Engineer: The target is acetolactate synthase from Planctomycetia, possibly just one domain: MPSSWDEDSAIGPATTRGRDWPCLRQFVIFLENRVGSLHDLLRRVERDDLRIMALSILDSSDCAVARVIVDHYERAQELLKFAGMHFFETDVIGVLLPRVDQPHTAVLSSLMSAELNVEYVYPMLYRRGGRGSIALYASETEEVLRVIRERGLEIVTEDDLIHHGDFG

The starting binder is: MKLEIIEFKAVEREGGGENFEKYLKDYNKNVMKLLKELKKANGSDEEKEEFLRKIDEIFEIDFEFEEKFLEKR

Predicted complex (target, then binder):
Amino acid sequence: MPSSWDEDSAIGPATTRGRDWPCLRQFVIFLENRVGSLHDLLRRVERDDLRIMALSILDSSDCAVARVIVDHYERAQELLKFAGMHFFETDVIGVLLPRVDQPHTAVLSSLMSAELNVEYVYPMLYRRGGRGSIALYASETEEVLRVIRERGLEIVTEDDLIHHGDFG
Amino acid sequence: MKLEIIEFKAVEREGGGENFEKYLKDYNKNVMKLLKELKKANGSDEEKEEFLRKIDEIFEIDFEFEEKFLEKR
Repeated sequence: MPSSWDEDSAIGPATTRGRDWPCLRQFVIFLENRVGSLHDLLRRVERDDLRIMALSILDSSDCAVARVIVDHYERAQELLKFAGMHFFETDVIGVLLPRVDQPHTAVLSSLMSAELNVEYVYPMLYRRGGRGSIALYASETEEVLRVIRERGLEIVTEDDLIHHGDFG
Repeated sequence: MKLEIIEFKAVEREGGGENFEKYLKDYNKNVMKLLKELKKANGSDEEKEEFLRKIDEIFEIDFEFEEKFLEKR
């Protein structure tokens, strides 16, 4: 593997991953836009030692794009690289849903009232204390993290996913 | 505000078949449409709450299904 490629693809935003950067690393995987492409991906990634913790699918005229979050990032990255998959990684924010009647609304309206732009959102397969969670992407990541913490919302980290929460 | 929601039917669990893939794609399209309408910020607080309520409805129905489906694999 070229060293510059590994450094660029694997380590970009990861250099800011310390305690002050609690984002999840989402794989963005390019699939042929045809029947069975998602199923083949899931079979390849689904293993005894690797669990999908979130999945979203985009459809375009030329390809399908799968957004995948796993419990063990490095294991999945090795698997995808070995399989020769075309992918990159994006930092996303995991948010634990609050205990209210409309928890998704509560999170999104908090960000909207702060005039922050959320580009996309999808559910995660992580629960803690019966509370579900979502993954969201925003170009203003630092501001969203700040508002989330100020509003008393909780962040789901990669360390949380390793233990699977209520399913662990 | 004009909002078109792609209708989708209850999806039987069949282990990642064509219906599941289409369901996920339609789900994402509906969420993206709702988010785009919210970004336009062209209504009263009551109108925005109505759109957000539709998001919770979508998430509530699909969240439990996706969790059970992915967990079984």

Analyst: Every structure and binding outcome here is computed, with no experiment behind it.

Engineer: Could leucine in place of the binder's Phe59 give a tighter hold?

Analyst: No, a looser predicted hold. This third-helix side chain becomes smaller, but neither version docks reliably, so contacts cannot explain the loss.

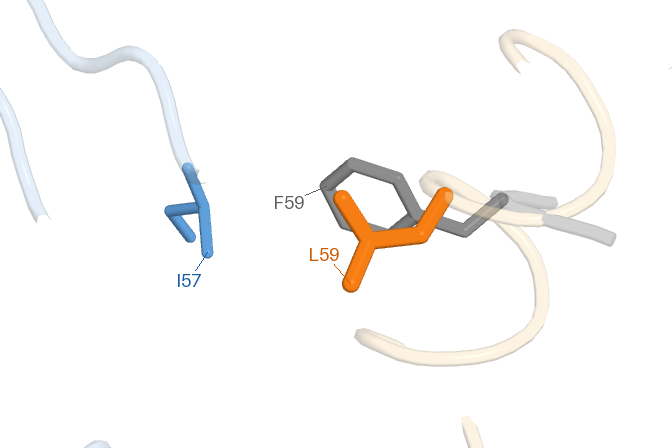
Leucine in place of Phe59 near target Ile57, with the old side chain gray, the new orange and target residues blue. In every panel, a dashed line is a polar contact in that particular model; some don't hold up in repeat predictions, and the text doesn't count them.

Engineer: Stronger, weaker or unchanged: tyrosine in place of Leu70?

Analyst: Weaker, as modelled. The third helix gains an aromatic ring, and the binder's placement remains uncertain.

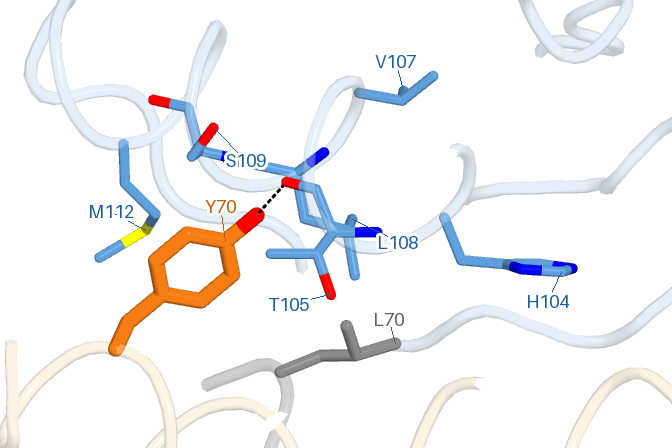
Tyrosine in place of Leu70, with target His104, Leu108 and Met112.

Engineer: True or false: phenylalanine in place of Lys39, with glutamate in place of Asp56, boosts affinity.

Analyst: False; predicted affinity falls. The second helix loses a charge and a third-helix acid lengthens. Without dependable docking, I cannot blame either.

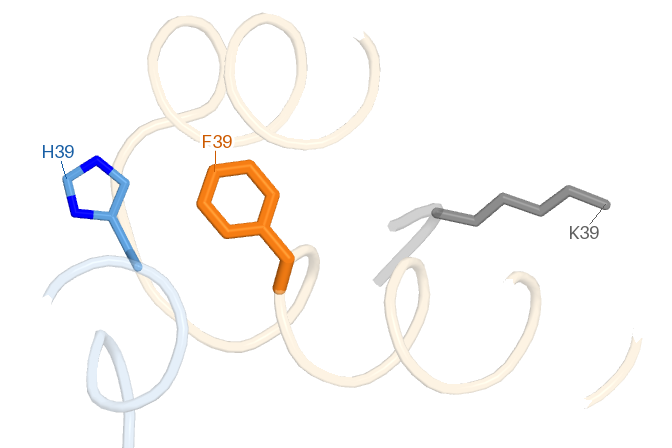
Phenylalanine in place of Lys39, with target His39.

Engineer: Does tyrosine in place of Glu67 make the binder less sticky?

Analyst: Yes, less sticky in the prediction. Trading this third-helix acid for a ring still yields no trustworthy interface to interpret.

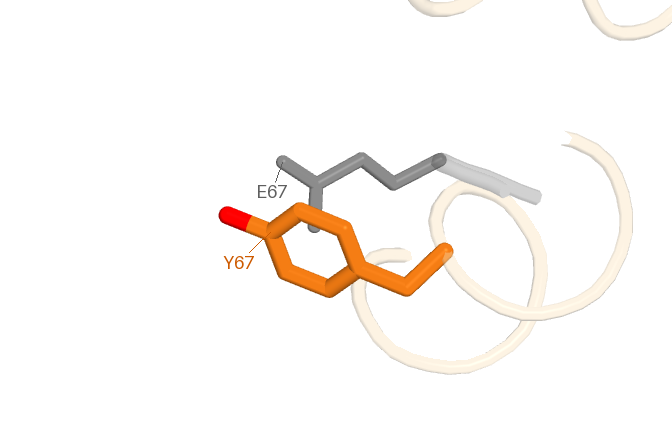
Tyrosine in place of Glu67, with no target residue close enough to draw.

Engineer: Could alanine in place of Lys25 tighten the hold?

Analyst: No, the computed hold loosens. The second helix loses a long, positive side chain, and docking stays unresolved. The starting design remains the current lead.

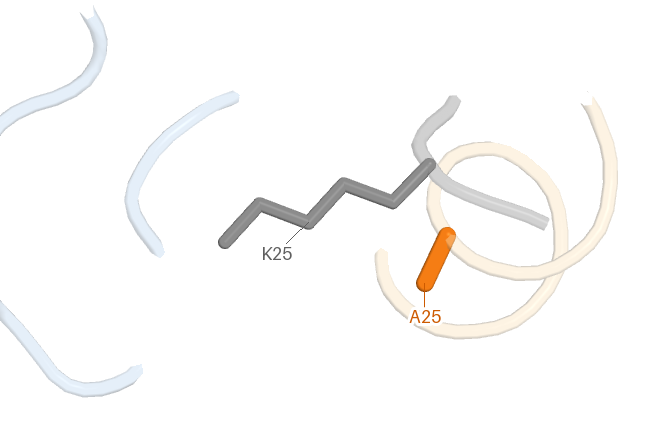
Alanine in place of Lys25, with no target residue close enough to draw.

Engineer: How would you sort glutamate in place of Asp56, with methionine in place of Asp62?

Analyst: A stronger binder, by prediction, and now with a credible pose. On the third helix, Glu56 rests against target Gln102 and His104 and hydrogen-bonds to His104 and Thr105, including their backbone. Met62 packs against target Pro123. Longer reach at 56 and a nonpolar side chain at 62 plausibly suit those sites, though neither edit is tested alone. Both enter the current lead.

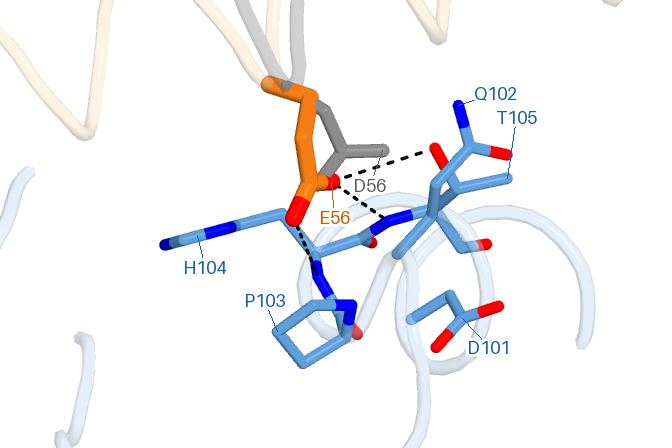
Glutamate in place of Asp56, with target Gln102, His104 and Thr105.

Engineer: True or false: lysine in place of Glu66 raises affinity.

Analyst: False; predicted affinity drops sharply. Glu66, on the third helix, only grazes target Leu55, Pro123 and Leu125, yet reversing its charge leaves no reliable pose. Such light contacts don't explain that.

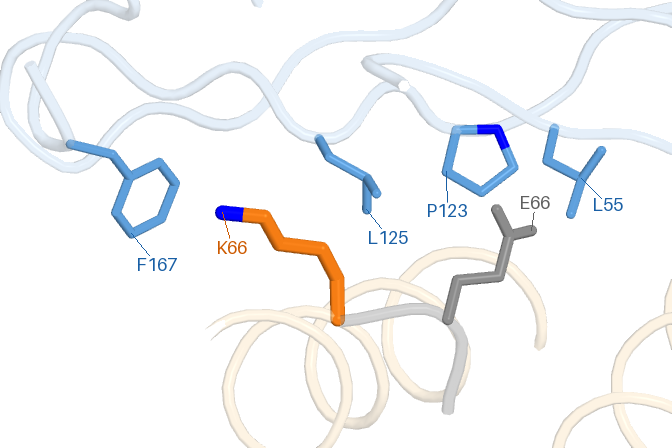
Lysine in place of Glu66, with target Leu55, Pro123 and Leu125.

Engineer: With aspartate in place of Leu24 and leucine in place of Met62, is the binder less sticky?

Analyst: Yes, far less in the model, and docking becomes uncertain. Second-helix Leu24 normally meets target Leu55 and Ile57, a greasy surface likely to disfavor an acid. Branched leucine might also fit target Pro123 less well than methionine.

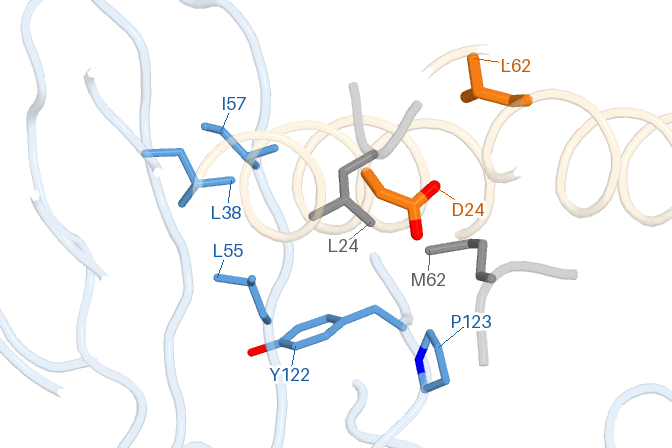
Aspartate in place of Leu24 and leucine in place of Met62, with target Leu55, Ile57 and Pro123.

Engineer: Could tyrosine in place of Phe63 give a tighter hold?

Analyst: Yes, a tighter predicted hold. The third-helix ring keeps target Pro123 but trades Met124, Leu125, Arg127 and Phe167 for Leu97 and His104, and hydrogen-bonds to the Ser133 backbone. Binder Glu67 gains a salt bridge to target Arg127, while binder Met32 loses its packing on target Tyr120. The added hydroxyl may help anchor the ring. Tyr63 joins the current lead.

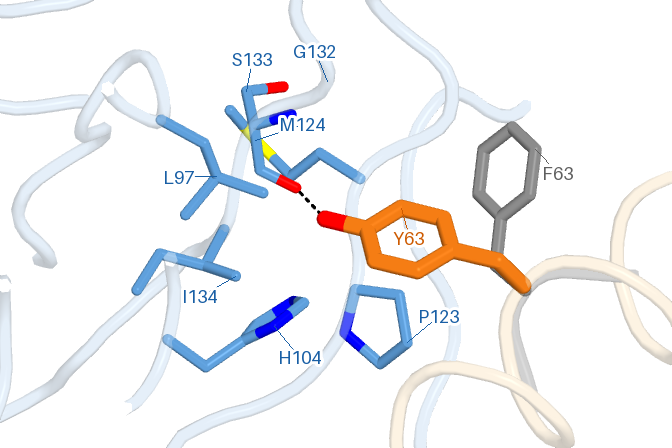
Tyrosine in place of Phe63, with target Leu97, His104, Pro123 and Ser133.

Engineer: Which bin for tyrosine in place of Glu21: stronger, weaker or unchanged?

Analyst: Much weaker, as computed. This second-helix position keeps target Leu38 and Ile57, adds Arg34 and Val35, and hydrogen-bonds to Asn33. However, binder Tyr63 loses target Leu97 and Ser133, though it gains a hydrogen bond to Arg127. Extra local contacts need not improve the whole fit.

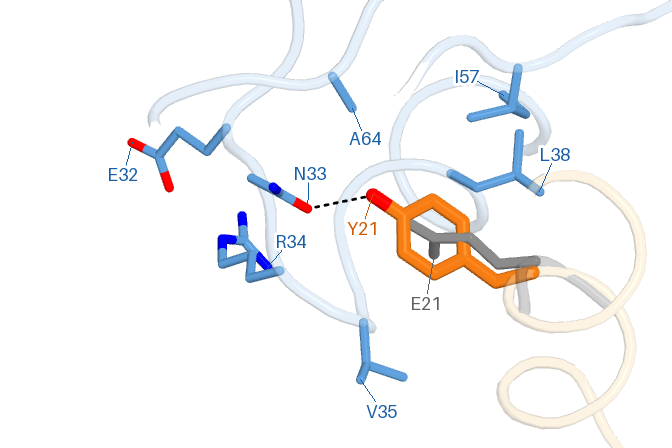
Tyrosine in place of Glu21, with target Asn33, Arg34, Val35, Leu38 and Ile57.

Engineer: True or false: aspartate in place of Met32 boosts affinity.

Analyst: False; modelled affinity falls steeply. Second-helix Met32 just brushes target Glu119 and Tyr120, and aspartate finds no lasting partner. The binder shifts, and its Tyr63 loses target Leu97 and Ser133. Repulsion from Glu119 may contribute.

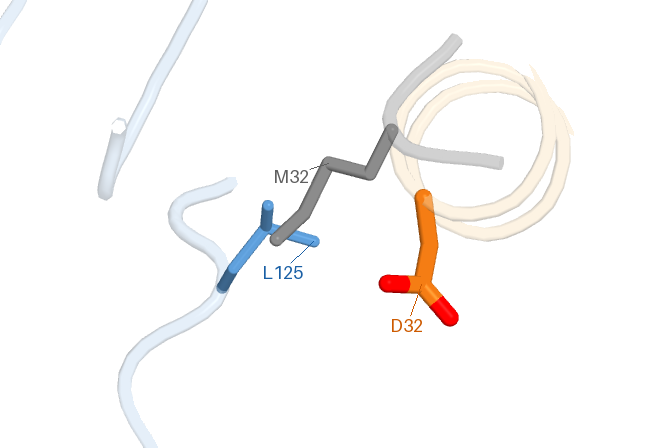
Aspartate in place of Met32, with target Leu125.

Engineer: Does isoleucine in place of Glu18, with glutamine in place of Glu56, reduce stickiness?

Analyst: Yes, the prediction is far less sticky, with no dependable pose. In the current lead, second-helix Glu18 touches target Val35, and Glu56 bonds to target His104 and Thr105. Backbone amides at the start of a helix often favor a negative charge, which glutamine lacks, but either edit could be responsible.

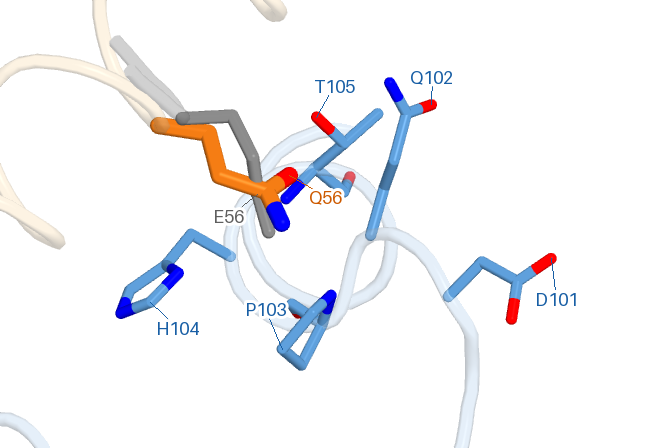
Glutamine in place of Glu56, with target Gln102, His104 and Thr105.

Engineer: Could threonine in place of Asn28, with valine in place of Gly43, tighten the hold?

Analyst: No, the expected hold is much looser. Second-helix Asn28 hydrogen-bonds to target Ser56; Thr28 instead bonds backbone to backbone with target Val121. Loop position 43 has no stable contact either way. The binder moves: its Met32 reaches target Leu108, Met112 and Val118, but its Phe20 and Glu21 leave target Leu38. The lost bond or a stiffer loop could be the cause.

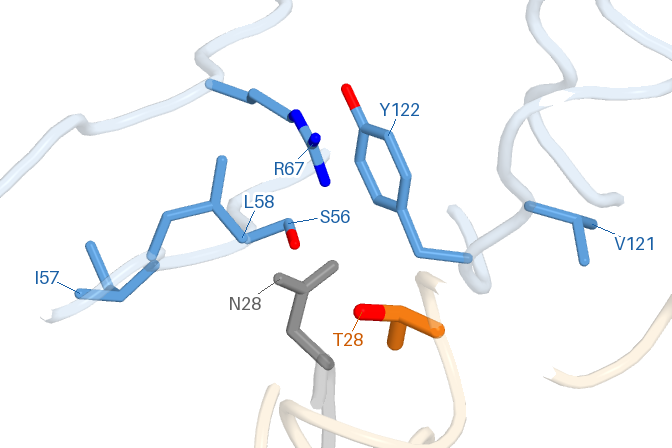
Threonine in place of Asn28, with target Ser56 and Val121.

Engineer: Where does asparagine in place of Arg73 fall: stronger, weaker or unchanged?

Analyst: Weaker, in the prediction. Arg73, at the binder's tail, skims target Glu46, whereas asparagine makes no persistent contact. A loose charge attraction may be lost.

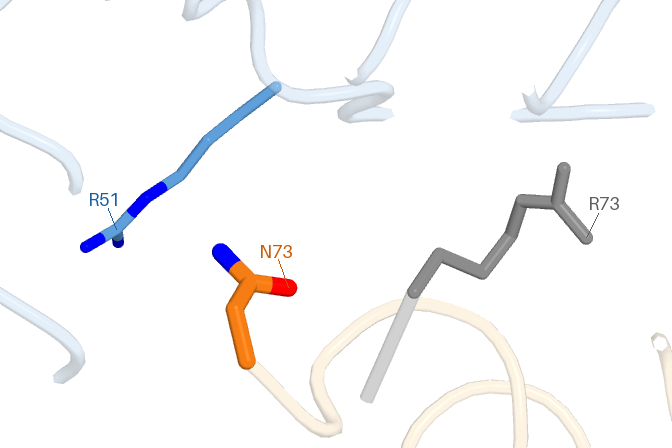
Asparagine in place of Arg73, with target Arg51.

Engineer: True or false: leucine in place of Phe59, now in the current lead, boosts affinity.

Analyst: True, predicted affinity rises greatly. Leucine keeps target His104, Val121 and Tyr122 and releases Pro123 and Ile134. Binder Tyr63 gives up target Leu97 and the Ser133 bond for Met124, Leu125 and Arg127, so that bond is dispensable. The smaller side chain may let the third helix seat better. This same edit hurt the starting design, so context matters. It is carried forward.

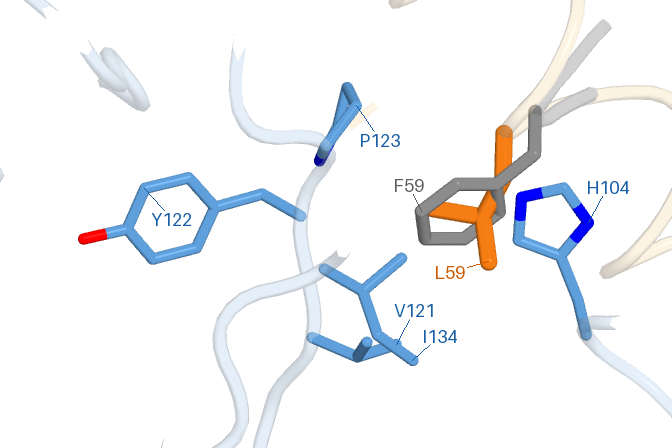
Leucine in place of Phe59, with target His104, Val121, Tyr122, Pro123 and Ile134.

Engineer: With lysine in place of Glu21 and tyrosine in place of Leu70, is the binder less sticky?

Analyst: Yes, far less as modelled, and its placement becomes unreliable. Glu21 normally lies against target Leu38 and Ile57, and Leu70 against target Leu55 and Leu125. Reversed charge or added bulk could disturb these fits; this step cannot separate them.

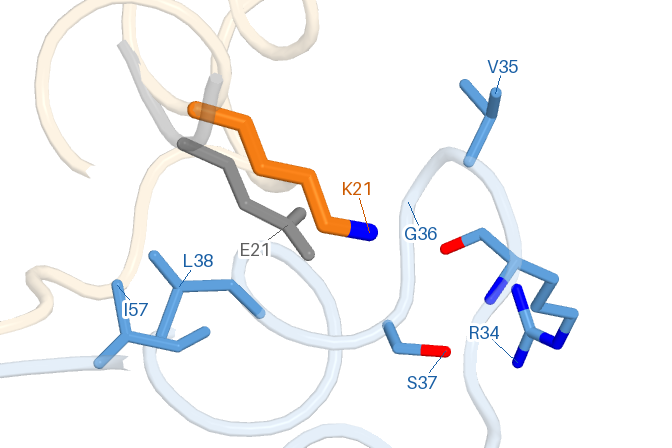
Lysine in place of Glu21, with target Arg34, Leu38 and Ile57.

Engineer: Could arginine in place of Glu56, with isoleucine in place of Leu59, give a tighter hold?

Analyst: No, a far looser predicted hold, without convincing docking. Arginine cannot accept hydrogen bonds from target His104 and Thr105 as glutamate can. Isoleucine branches nearer the backbone and may sit poorly against target Val121 and Tyr122. Either could matter.

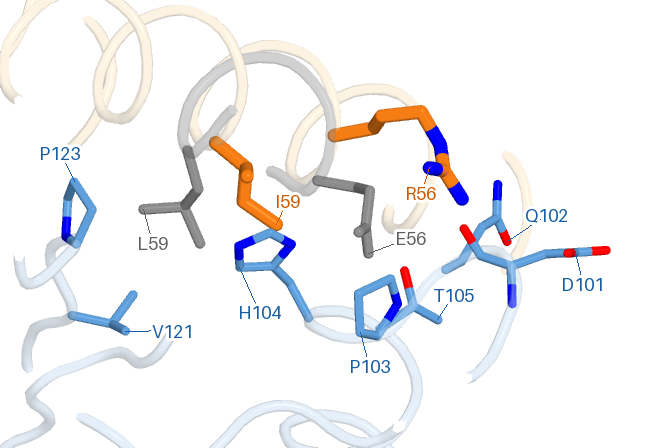
Arginine in place of Glu56 and isoleucine in place of Leu59, with target His104, Thr105 and Val121.

Engineer: Which design is best overall?

Analyst: The one carrying Glu56, Leu59, Met62 and Tyr63, predicted to bind far better than the start, with a confident interface: MKLEIIEFKAVEREGGGENFEKYLKDYNKNVMKLLKELKKANGSDEEKEEFLRKIEEILEIMYEFEEKFLEKR

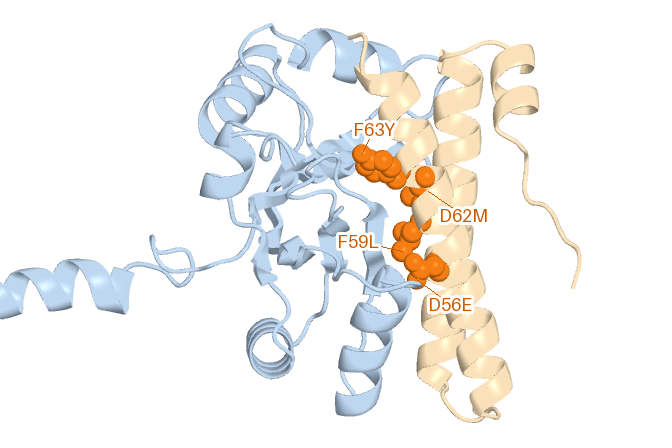
The final complex, target pale blue and binder pale orange, with side chains that differ from the start as orange spheres.

Engineer: What does this target want from a binder?

Analyst: The predictions favor broad nonpolar packing with polar anchors. On the binder's third helix, that means glutamate at 56 for target His104 and Thr105, leucine at 59 against Val121 and Tyr122, methionine at 62 on Pro123, and tyrosine at 63 along Pro123 to Leu125 and Arg127. Binder Leu52 and Ile55 cover target Leu108, while binder Leu70 meets target Leu55 and Leu125.

On the second helix, nonpolar Phe20 and Leu24 cover the target's Leu38, Leu55 and Ile57 patch, and Met32 and Leu35 meet target Tyr120. Binder Lys25 forms a salt bridge with target Asp59, and Asn28 hydrogen-bonds to target Ser56.

The predictions argue against binder edits that put aspartate at 32, tyrosine at 21, lysine at 66 or asparagine at 73. Paired edits also warn, less conclusively, against an acid at 24 or removing the negative charge at 56.